Edits to a minibinder against a transposase zinc finger

The surface covered by this binder was mostly a sheet of strands with aromatic, aliphatic and charged side chains, together with the nearby loops and the start of the target chain. The target was the zinc finger of an IS204/IS1001/IS1096/IS1165 transposase from Paracoccaceae, and the binder was a 94-residue protein of strands and helices. Every structure here, and every gain, loss or tie, was estimated by computation and not measured.

Target sequence: MPYTKVILGPRYQVRLEDMAATDCVFARCLACDRTWRIATHRLHDRYPAYERLLDITREMKCPCGAVGEQFVWHVLRASISVR

Starting binder: QAANLELDEVFNVDDEILLILKSRNNYYMYFVDENGEVYAEGRGSLSARERRIIRRLAREAHRYRRARGGRTLSRRELRELKRRLRRRARRLAA

Structure prediction before any mutation:
Amino acid sequence: MPYTKVILGPRYQVRLEDMAATDCVFARCLACDRTWRIATHRLHDRYPAYERLLDITREMKCPCGAVGEQFVWHVLRASISVR
Amino acid sequence: QAANLELDEVFNVDDEILLILKSRNNYYMYFVDENGEVYAEGRGSLSARERRIIRRLAREAHRYRRARGGRTLSRRELRELKRRLRRRARRLAA
Repeated sequence: MPYTKVILGPRYQVRLEDMAATDCVFARCLACDRTWRIATHRLHDRYPAYERLLDITREMKCPCGAVGEQFVWHVLRASISVR
Repeated sequence: QAANLELDEVFNVDDEILLILKSRNNYYMYFVDENGEVYAEGRGSLSARERRIIRRLAREAHRYRRARGGRTLSRRELRELKRRLRRRARRLAA
């Protein structure tokens, strides 16, 4: 099953509910280029559905010392339009 | 038929290298572990030729990392690997 690339809107407009449970979510540190695959169910367990991506991002820290605004998100969504 | 295959991204994900490939607006994930074993997600619509090309890219990524001690690649090394693999993918897909 292939994926499509999800183009996220601005972080202050994107909310956790805008991410599908089956999305493959990655956060990448721009300072050291380390990347984490984030399980979307863990985000839903930790944050309410209305939580802005901006606020979630602000809590992120990289071992290299980078913080929130130095992270970017990459999202792939499973293509389920098969009929 | 392989002419639309291109390398999208190369990421360090934990102890693995993730290659994200694009073909005809579809994306495919190939994870290359520390031992060179490859795990693929999303591969269902790729042709046999496309899959063969991607596995050659994965082997090159593994060799690149092994030549540098098998450690997580630096940002500079990732950029160089991405450039090399993207060029090779274009040549093999042509």

In the starting model, the binder's first and third strands made backbone hydrogen bonds to target T35 and Y3, respectively, and its second helix lay against target D33. Each mutant was built on the running best and compared with it, beginning with the starting design.

1. The first mutant combined F31Y and E41R. Binder F31, in the third strand, had only grazed target R37, while the loop residue E41 had formed a salt bridge with R37 and a hydrogen bond to target Y3. Predicted binding was greatly reduced, and the starting design was retained. Y31 made slight contact with target F26 and R37, and R41 put a positive charge beside R37. Trading attraction for repulsion was the likely problem, although the two edits were not separated.

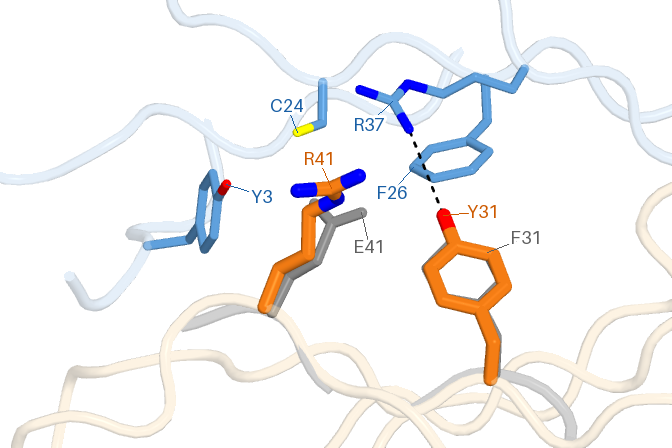
E41R and F31Y near target Y3, C24, F26 and R37, with old side chains in gray, new ones in orange and target residues in blue. Each close-up shows one of several predicted models, with close polar atoms joined by dashes; a bond that most other predictions lack is treated as absent in the text.

2. Next came F11W with L21F. In the binder's first strand, F11 had rested against target R28, T35 and H74; L21, in the second, had no consistent contact with the target. The mutant outperformed the start in silico and became the running best. W11 kept those neighbors and also reached target F26, while F21 stayed off the interface. Backbone hydrogen bonds appeared from binder D14 to target T35 and from binder G42 to target M1. The larger ring plausibly covered more of the sheet, but a contribution from L21F could not be excluded.

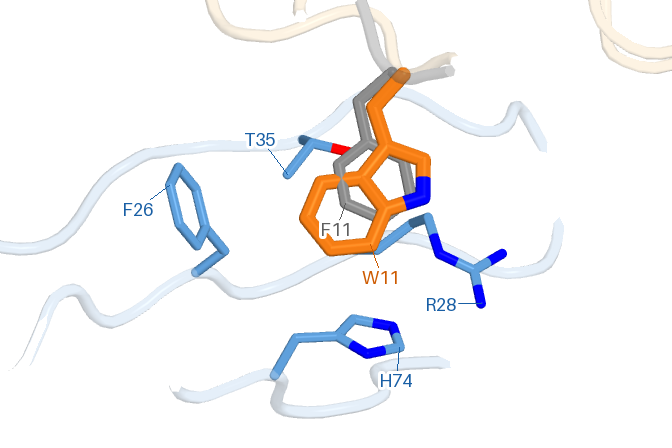
F11W beside target F26, R28, T35 and H74.

3. G42I replaced the loop glycine whose backbone had just paired with target M1. Predicted affinity fell steeply, so the glycine stayed. I42 lay against target M1, P2 and Y3, but the backbone hydrogen bond was gone. Glycine can adopt backbone angles that a branched residue cannot easily reach, and the loop may have needed that freedom more than added nonpolar contact.

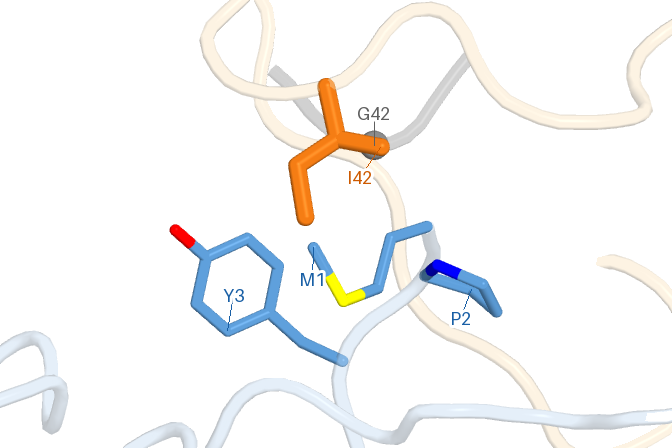
G42I with target M1, P2 and Y3.

4. L78M changed a leucine in the binder's second helix that had leaned on target D33. Predicted binding was essentially unchanged, and the edit was not kept. M78 only brushed D33. Neither nonpolar side chain could complement the aspartate's charge, which may explain why the exchange mattered so little.

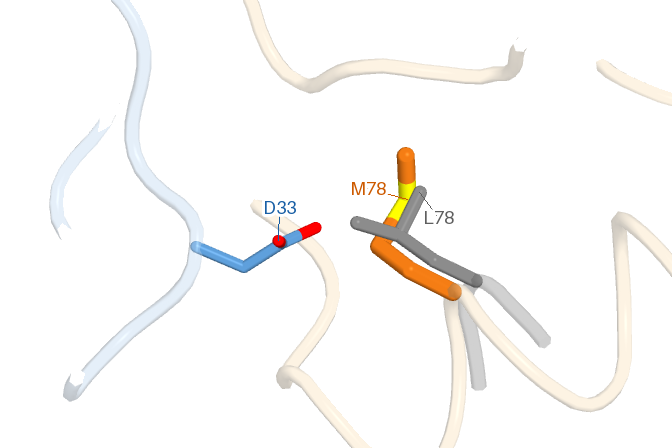
L78M next to target D33.

5. D14E lengthened an acidic loop residue of the binder whose backbone was hydrogen bonded to target T35. This mutant ranked about level with the running best, which stayed in place. E14 made the same bond, as might be expected of a contact that did not involve the side chain.

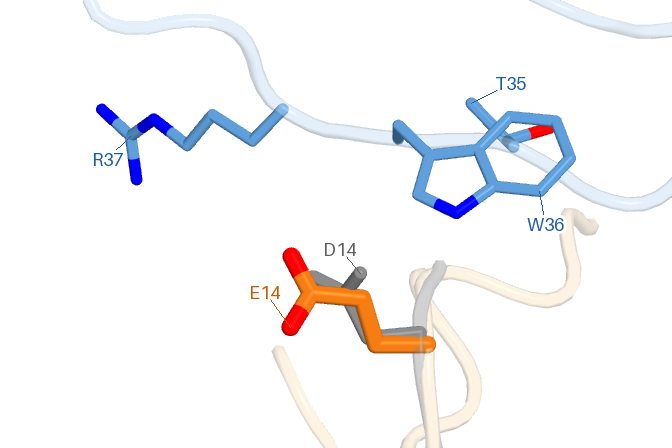
D14E near target T35, W36 and R37.

6. L73V shortened a binder loop residue that had no lasting contact with the target. There was no appreciable change in predicted affinity, and L73 was retained. V73 also stayed clear of the target. Elsewhere, binder E41 stopped resting against target Y3, at no evident cost.

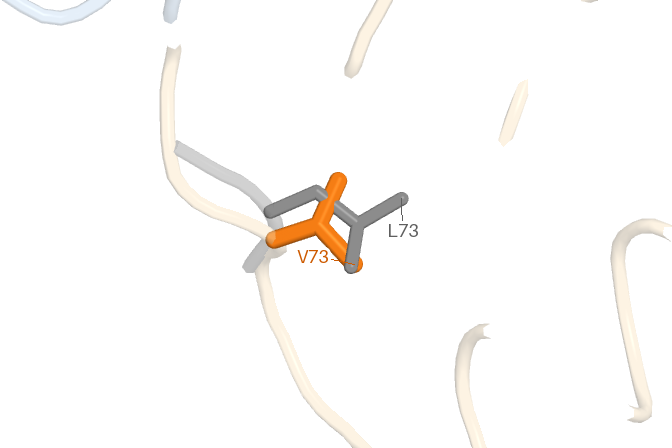
L73V, with no target residue close enough to be drawn.

7. This mutant carried N26L, I54V and L78R. Binder N26, in the third strand, had touched target P2; I54, in the first helix, had been away from the interface; and L78 had touched target D33. Predicted binding improved, and all three edits were carried forward. L26 contacted target P2 and V82, V54 remained out of contact, and R78 formed a salt bridge with D33 despite sitting near target R28. Binder R24, E41 and R43 gained contact with target R83, C24 and M1, respectively. Meanwhile, W11 lost target R28, and the hydrogen bonds from E41 to Y3 and G42 to M1 disappeared. Both the nonpolar contact and the charge pair made chemical sense, but the gain could not be assigned to one edit.

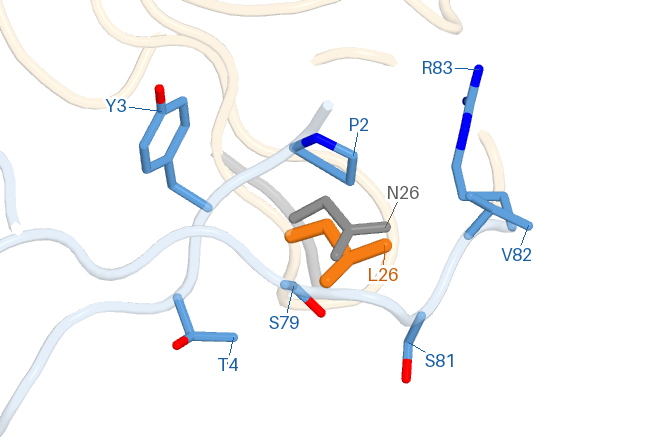
N26L among target P2, Y3, T4, S79, S81, V82 and R83.

8. W11F, N12Q and E41A were tried together. Binder W11 had covered target F26 and H74, N12 had hydrogen bonded to target D33 and T35, and E41 had lain against target Y3 and C24 while pairing with R37. The mutant ranked far lower and was discarded. No reliable bound arrangement was predicted, so there were no new contacts to interpret. Phenylalanine at 11 had been compatible with a modelled complex at the start, which cast more suspicion on the other edits. Alanine, in particular, could not have paired with R37.

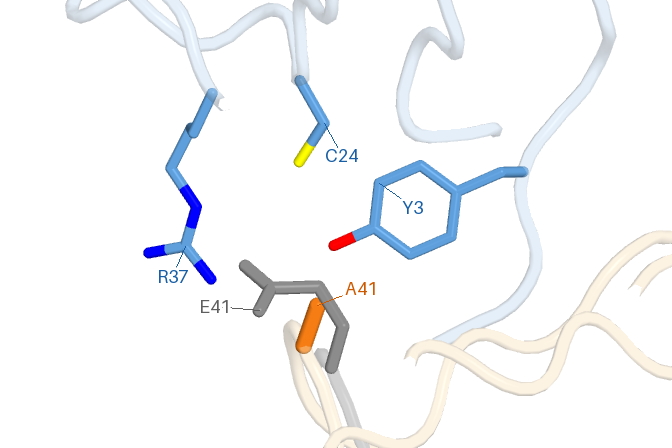
E41A shown with target Y3, C24 and R37.

9. M29I altered a third-strand residue of the binder that had nestled among target Y3, C24, F26 and L76. The edit was predicted to impair binding and was dropped. I29 kept Y3, C24 and L76 but no longer reached F26. Binder R24, Y27 and R43 also lost contact with target R83, L76 and M1, respectively. Methionine's longer, flexible chain probably fitted this nonpolar patch better than a side chain that branches near the backbone.

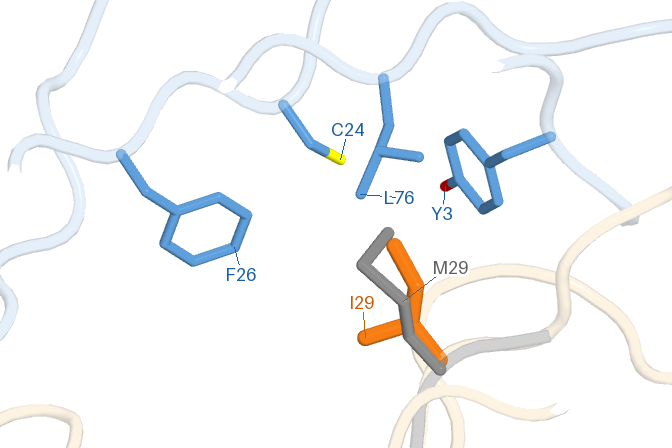
M29I amid target Y3, C24, F26 and L76.

10. Y27Q was paired with E41V. Binder Y27, in the third strand, had made a backbone hydrogen bond to target Y3 and spread over Y3, T4, K5 and L76; E41 had contacted target Y3, C24 and R37. Predicted binding was sharply reduced, and neither edit was kept. The binder could not be placed on the target with any certainty. Removing a broad aromatic surface or removing the salt bridge could each have been responsible.

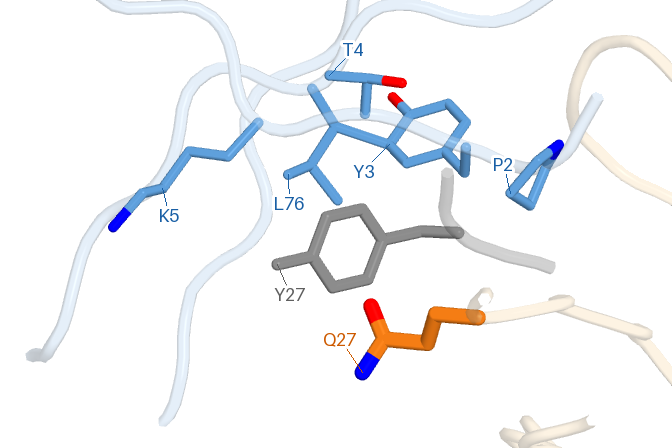
Y27Q shown with target P2, Y3, T4, K5 and L76.

11. D8G and E41L replaced two acidic binder residues. D8, in the first strand, had formed a salt bridge with target K5, and E41 one with target R37. The mutant underperformed by a wide margin in silico, leaving the running best as it was. Again the model offered no dependable complex. Both charge pairs had been made impossible, and glycine may also have loosened the strand.

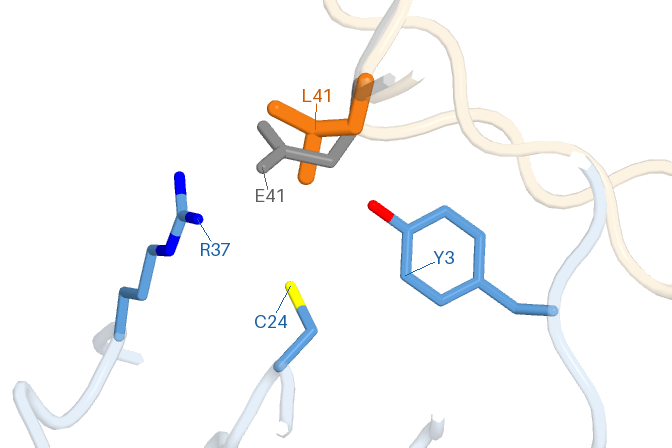
E41L shown with target Y3, C24 and R37.

12. R43P changed a binder loop residue that had touched target M1 and shared a backbone hydrogen bond with it. Predicted affinity rose, and this became the running best. P43 preserved both interactions, binder Y28 gained contact with M1, and binder S45 hydrogen bonded to the M1 backbone. Proline restricts backbone motion, so it may have held the loop in a shape suited to the start of the target chain.

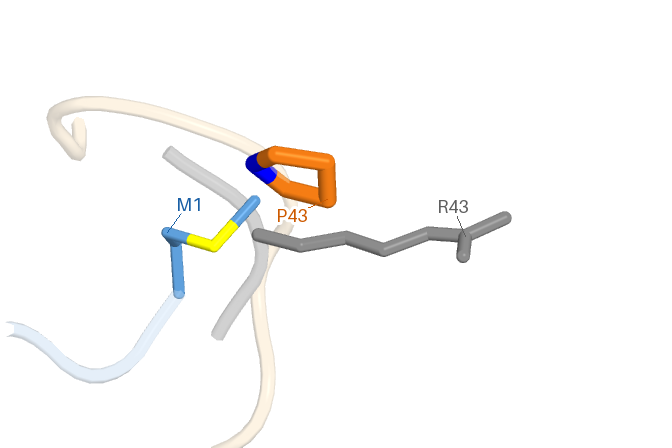
R43P beside target M1.

13. W11H put a smaller, more polar ring where the binder's tryptophan had covered target F26 and H74. The mutant ranked much lower, and tryptophan was retained. H11 touched and hydrogen bonded to target T35 but lost both F26 and H74. Binder E9 gained a salt bridge with target K5, while binder D14, Y27 and Y28 lost their links to target T35, L76 and M1, respectively. The new polar contacts apparently could not make up for the lost nonpolar coverage.

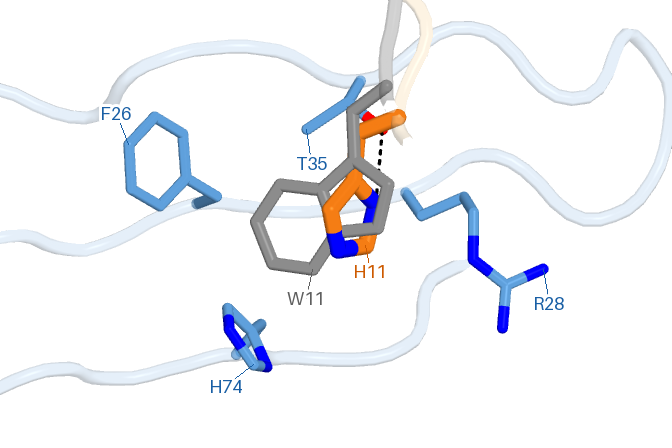
W11H with target F26, R28, T35 and H74.

14. E9D and V13I were conservative edits in the binder's first strand, where E9 had no persistent target contact and V13 had sat against target F26 and T35. Together they were predicted to impair binding severely, and both were dropped. D9 stayed out of contact, I13 kept the same neighbors, and binder N12 gained a hydrogen bond to target D33. However, the D14 backbone bond to target T35 was lost, as were the contacts of Y27 with target L76 and Y28 with target M1. The binder may have shifted, but the contacts at the edited positions did not explain so large a drop.

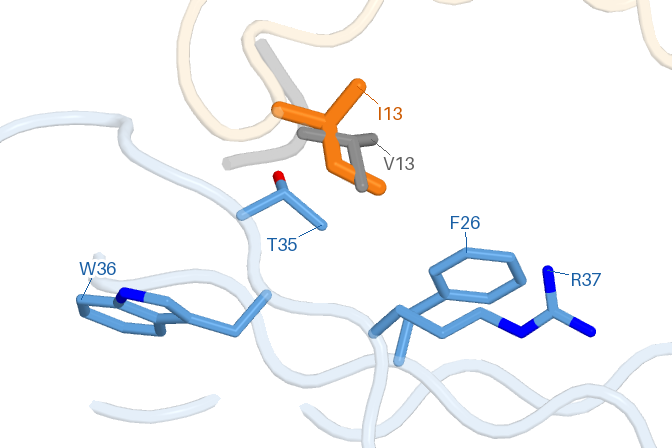
V13I near target F26, T35, W36 and R37.

15. This mutant combined Y27T, P43S and R78Q. Binder Y27 had spanned target Y3, T4, K5 and L76, P43 had rested on target M1, and R78 had paired with target D33. Predicted affinity fell a long way, and the running best stood. T27 hydrogen bonded to Y3 but reached none of the others, S43 kept only its backbone bond to M1, and Q78 scarcely met D33. Binder V13 and D14 gained contact with target W36, and D14 bonded to the backbone of target R37. Against that, N12 lost its backbone bond to target T35, and Y28 and S45 lost M1. With all three sites giving up contacts, no single edit could be blamed.

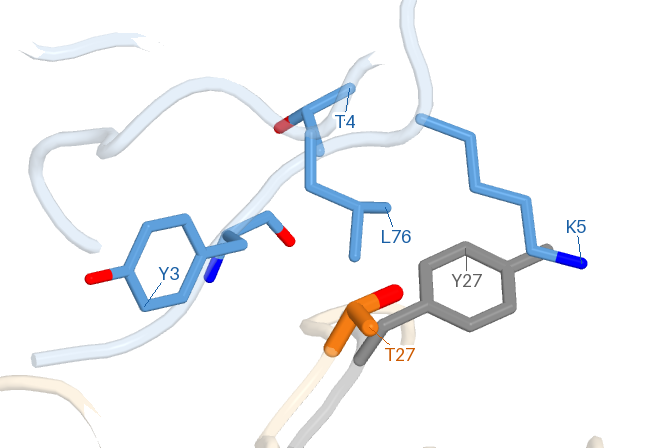
Y27T with target Y3, T4, K5 and L76.

16. R78D reversed the charge of the binder arginine that had paired with target D33 and lain near target R28. Predicted binding was reduced, so arginine stayed. D78 made no sustained target contact. Binder V13 and D14 picked up target W36, while N12 lost its backbone bond to target T35. This single edit suggested that reaching D33 with a positive charge was worth more than avoiding repulsion from R28.

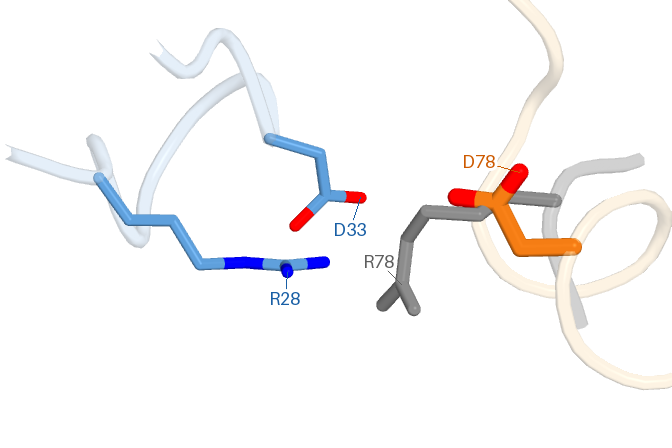
R78D near target R28 and D33.

17. M29Y, E41W and P43Q went in together. Binder M29 had filled the patch formed by target Y3, C24, F26 and L76; E41 had touched Y3 and C24 and paired with target R37; and P43 had met target M1. The mutant ranked far below the running best and was set aside. No trustworthy complex emerged. Two bulky rings may have crowded the area around Y3 and C24, and the salt bridge and proline had both been removed.

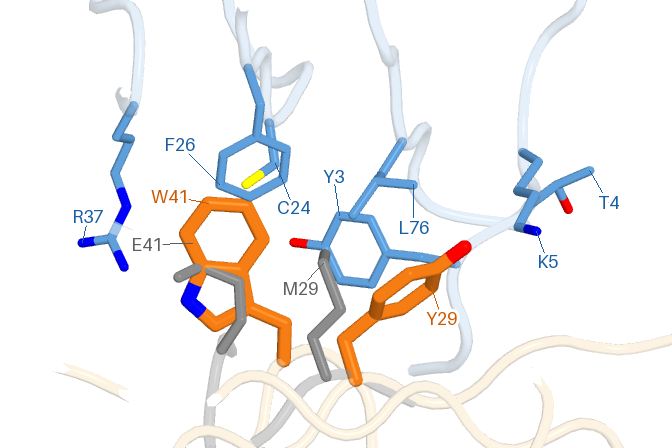
E41W and M29Y shown with target Y3, T4, K5, C24, F26, R37 and L76.

18. M29Y and E41W were then tried with P43 in place, again replacing the binder methionine on the nonpolar patch and the glutamate paired with target R37. Predicted binding was greatly reduced, and the edits were not kept. The binder's position was once more uncertain. This pair was therefore enough to disrupt the modelled complex without P43Q, though crowding and the lost charge could not be told apart.

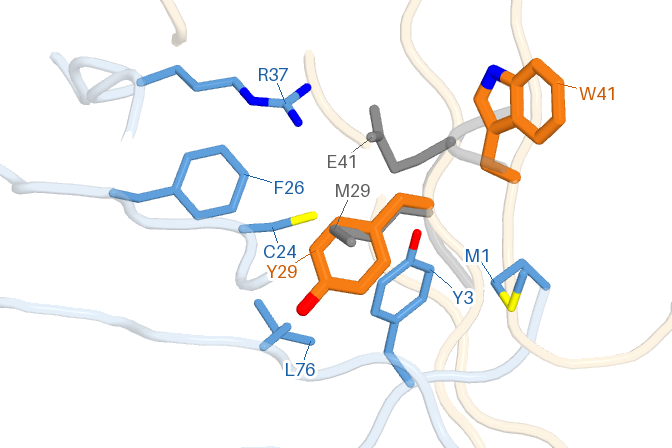
E41W and M29Y laid onto the earlier design's pose, with target M1, Y3, C24, F26, R37 and L76.

The best design overall was mutant 12, which carried F11W, L21F, N26L, R43P, I54V and L78R. It ranked far higher than the start in silico, and its interface was predicted with confidence.

Final binder: QAANLELDEVWNVDDEILLIFKSRNLYYMYFVDENGEVYAEGPGSLSARERRIVRRLAREAHRYRRARGGRTLSRRERRELKRRLRRRARRLAA

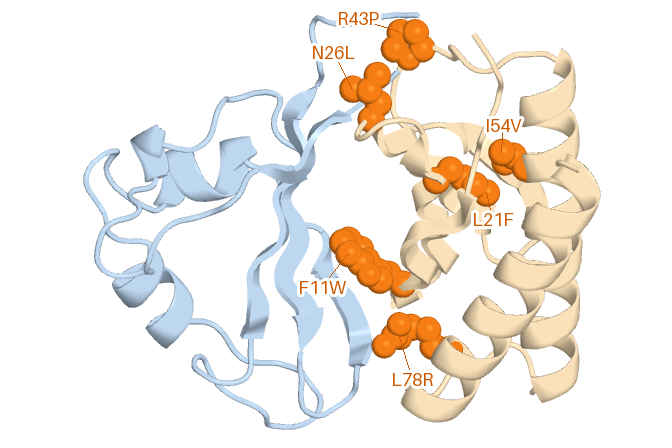
The whole final complex, with the target in pale blue, the binder in pale orange and side chains that differ from the start as orange spheres.

For this target, the predictions favored broad nonpolar coverage of the sheet: a large aromatic residue at binder position 11 over target F26 and H74, and a flexible methionine at 29 among target Y3, C24, F26 and L76. Histidine at 11 and isoleucine at 29 each lowered predicted binding. Binder V13 and Y27 extended that coverage, though they were only replaced alongside other edits. Backbone bonds from binder N12 and D14 to target T35, and from Y27 to target Y3, held the edges. Around target M1, the predictions favored glycine at 42 and proline at 43, and disfavored a branched residue at 42.

The favored charges complemented the target's: binder D8 against K5, E41 against R37, and R78 against D33, where an acid was best avoided. Every mutant lacking E41 ranked far lower, making it a sensible residue to keep, although it was never changed alone. Conservative edits at binder positions 14 and 73 left predicted binding about the same, while the similarly mild pairing of E9D and V13I was strongly disfavored.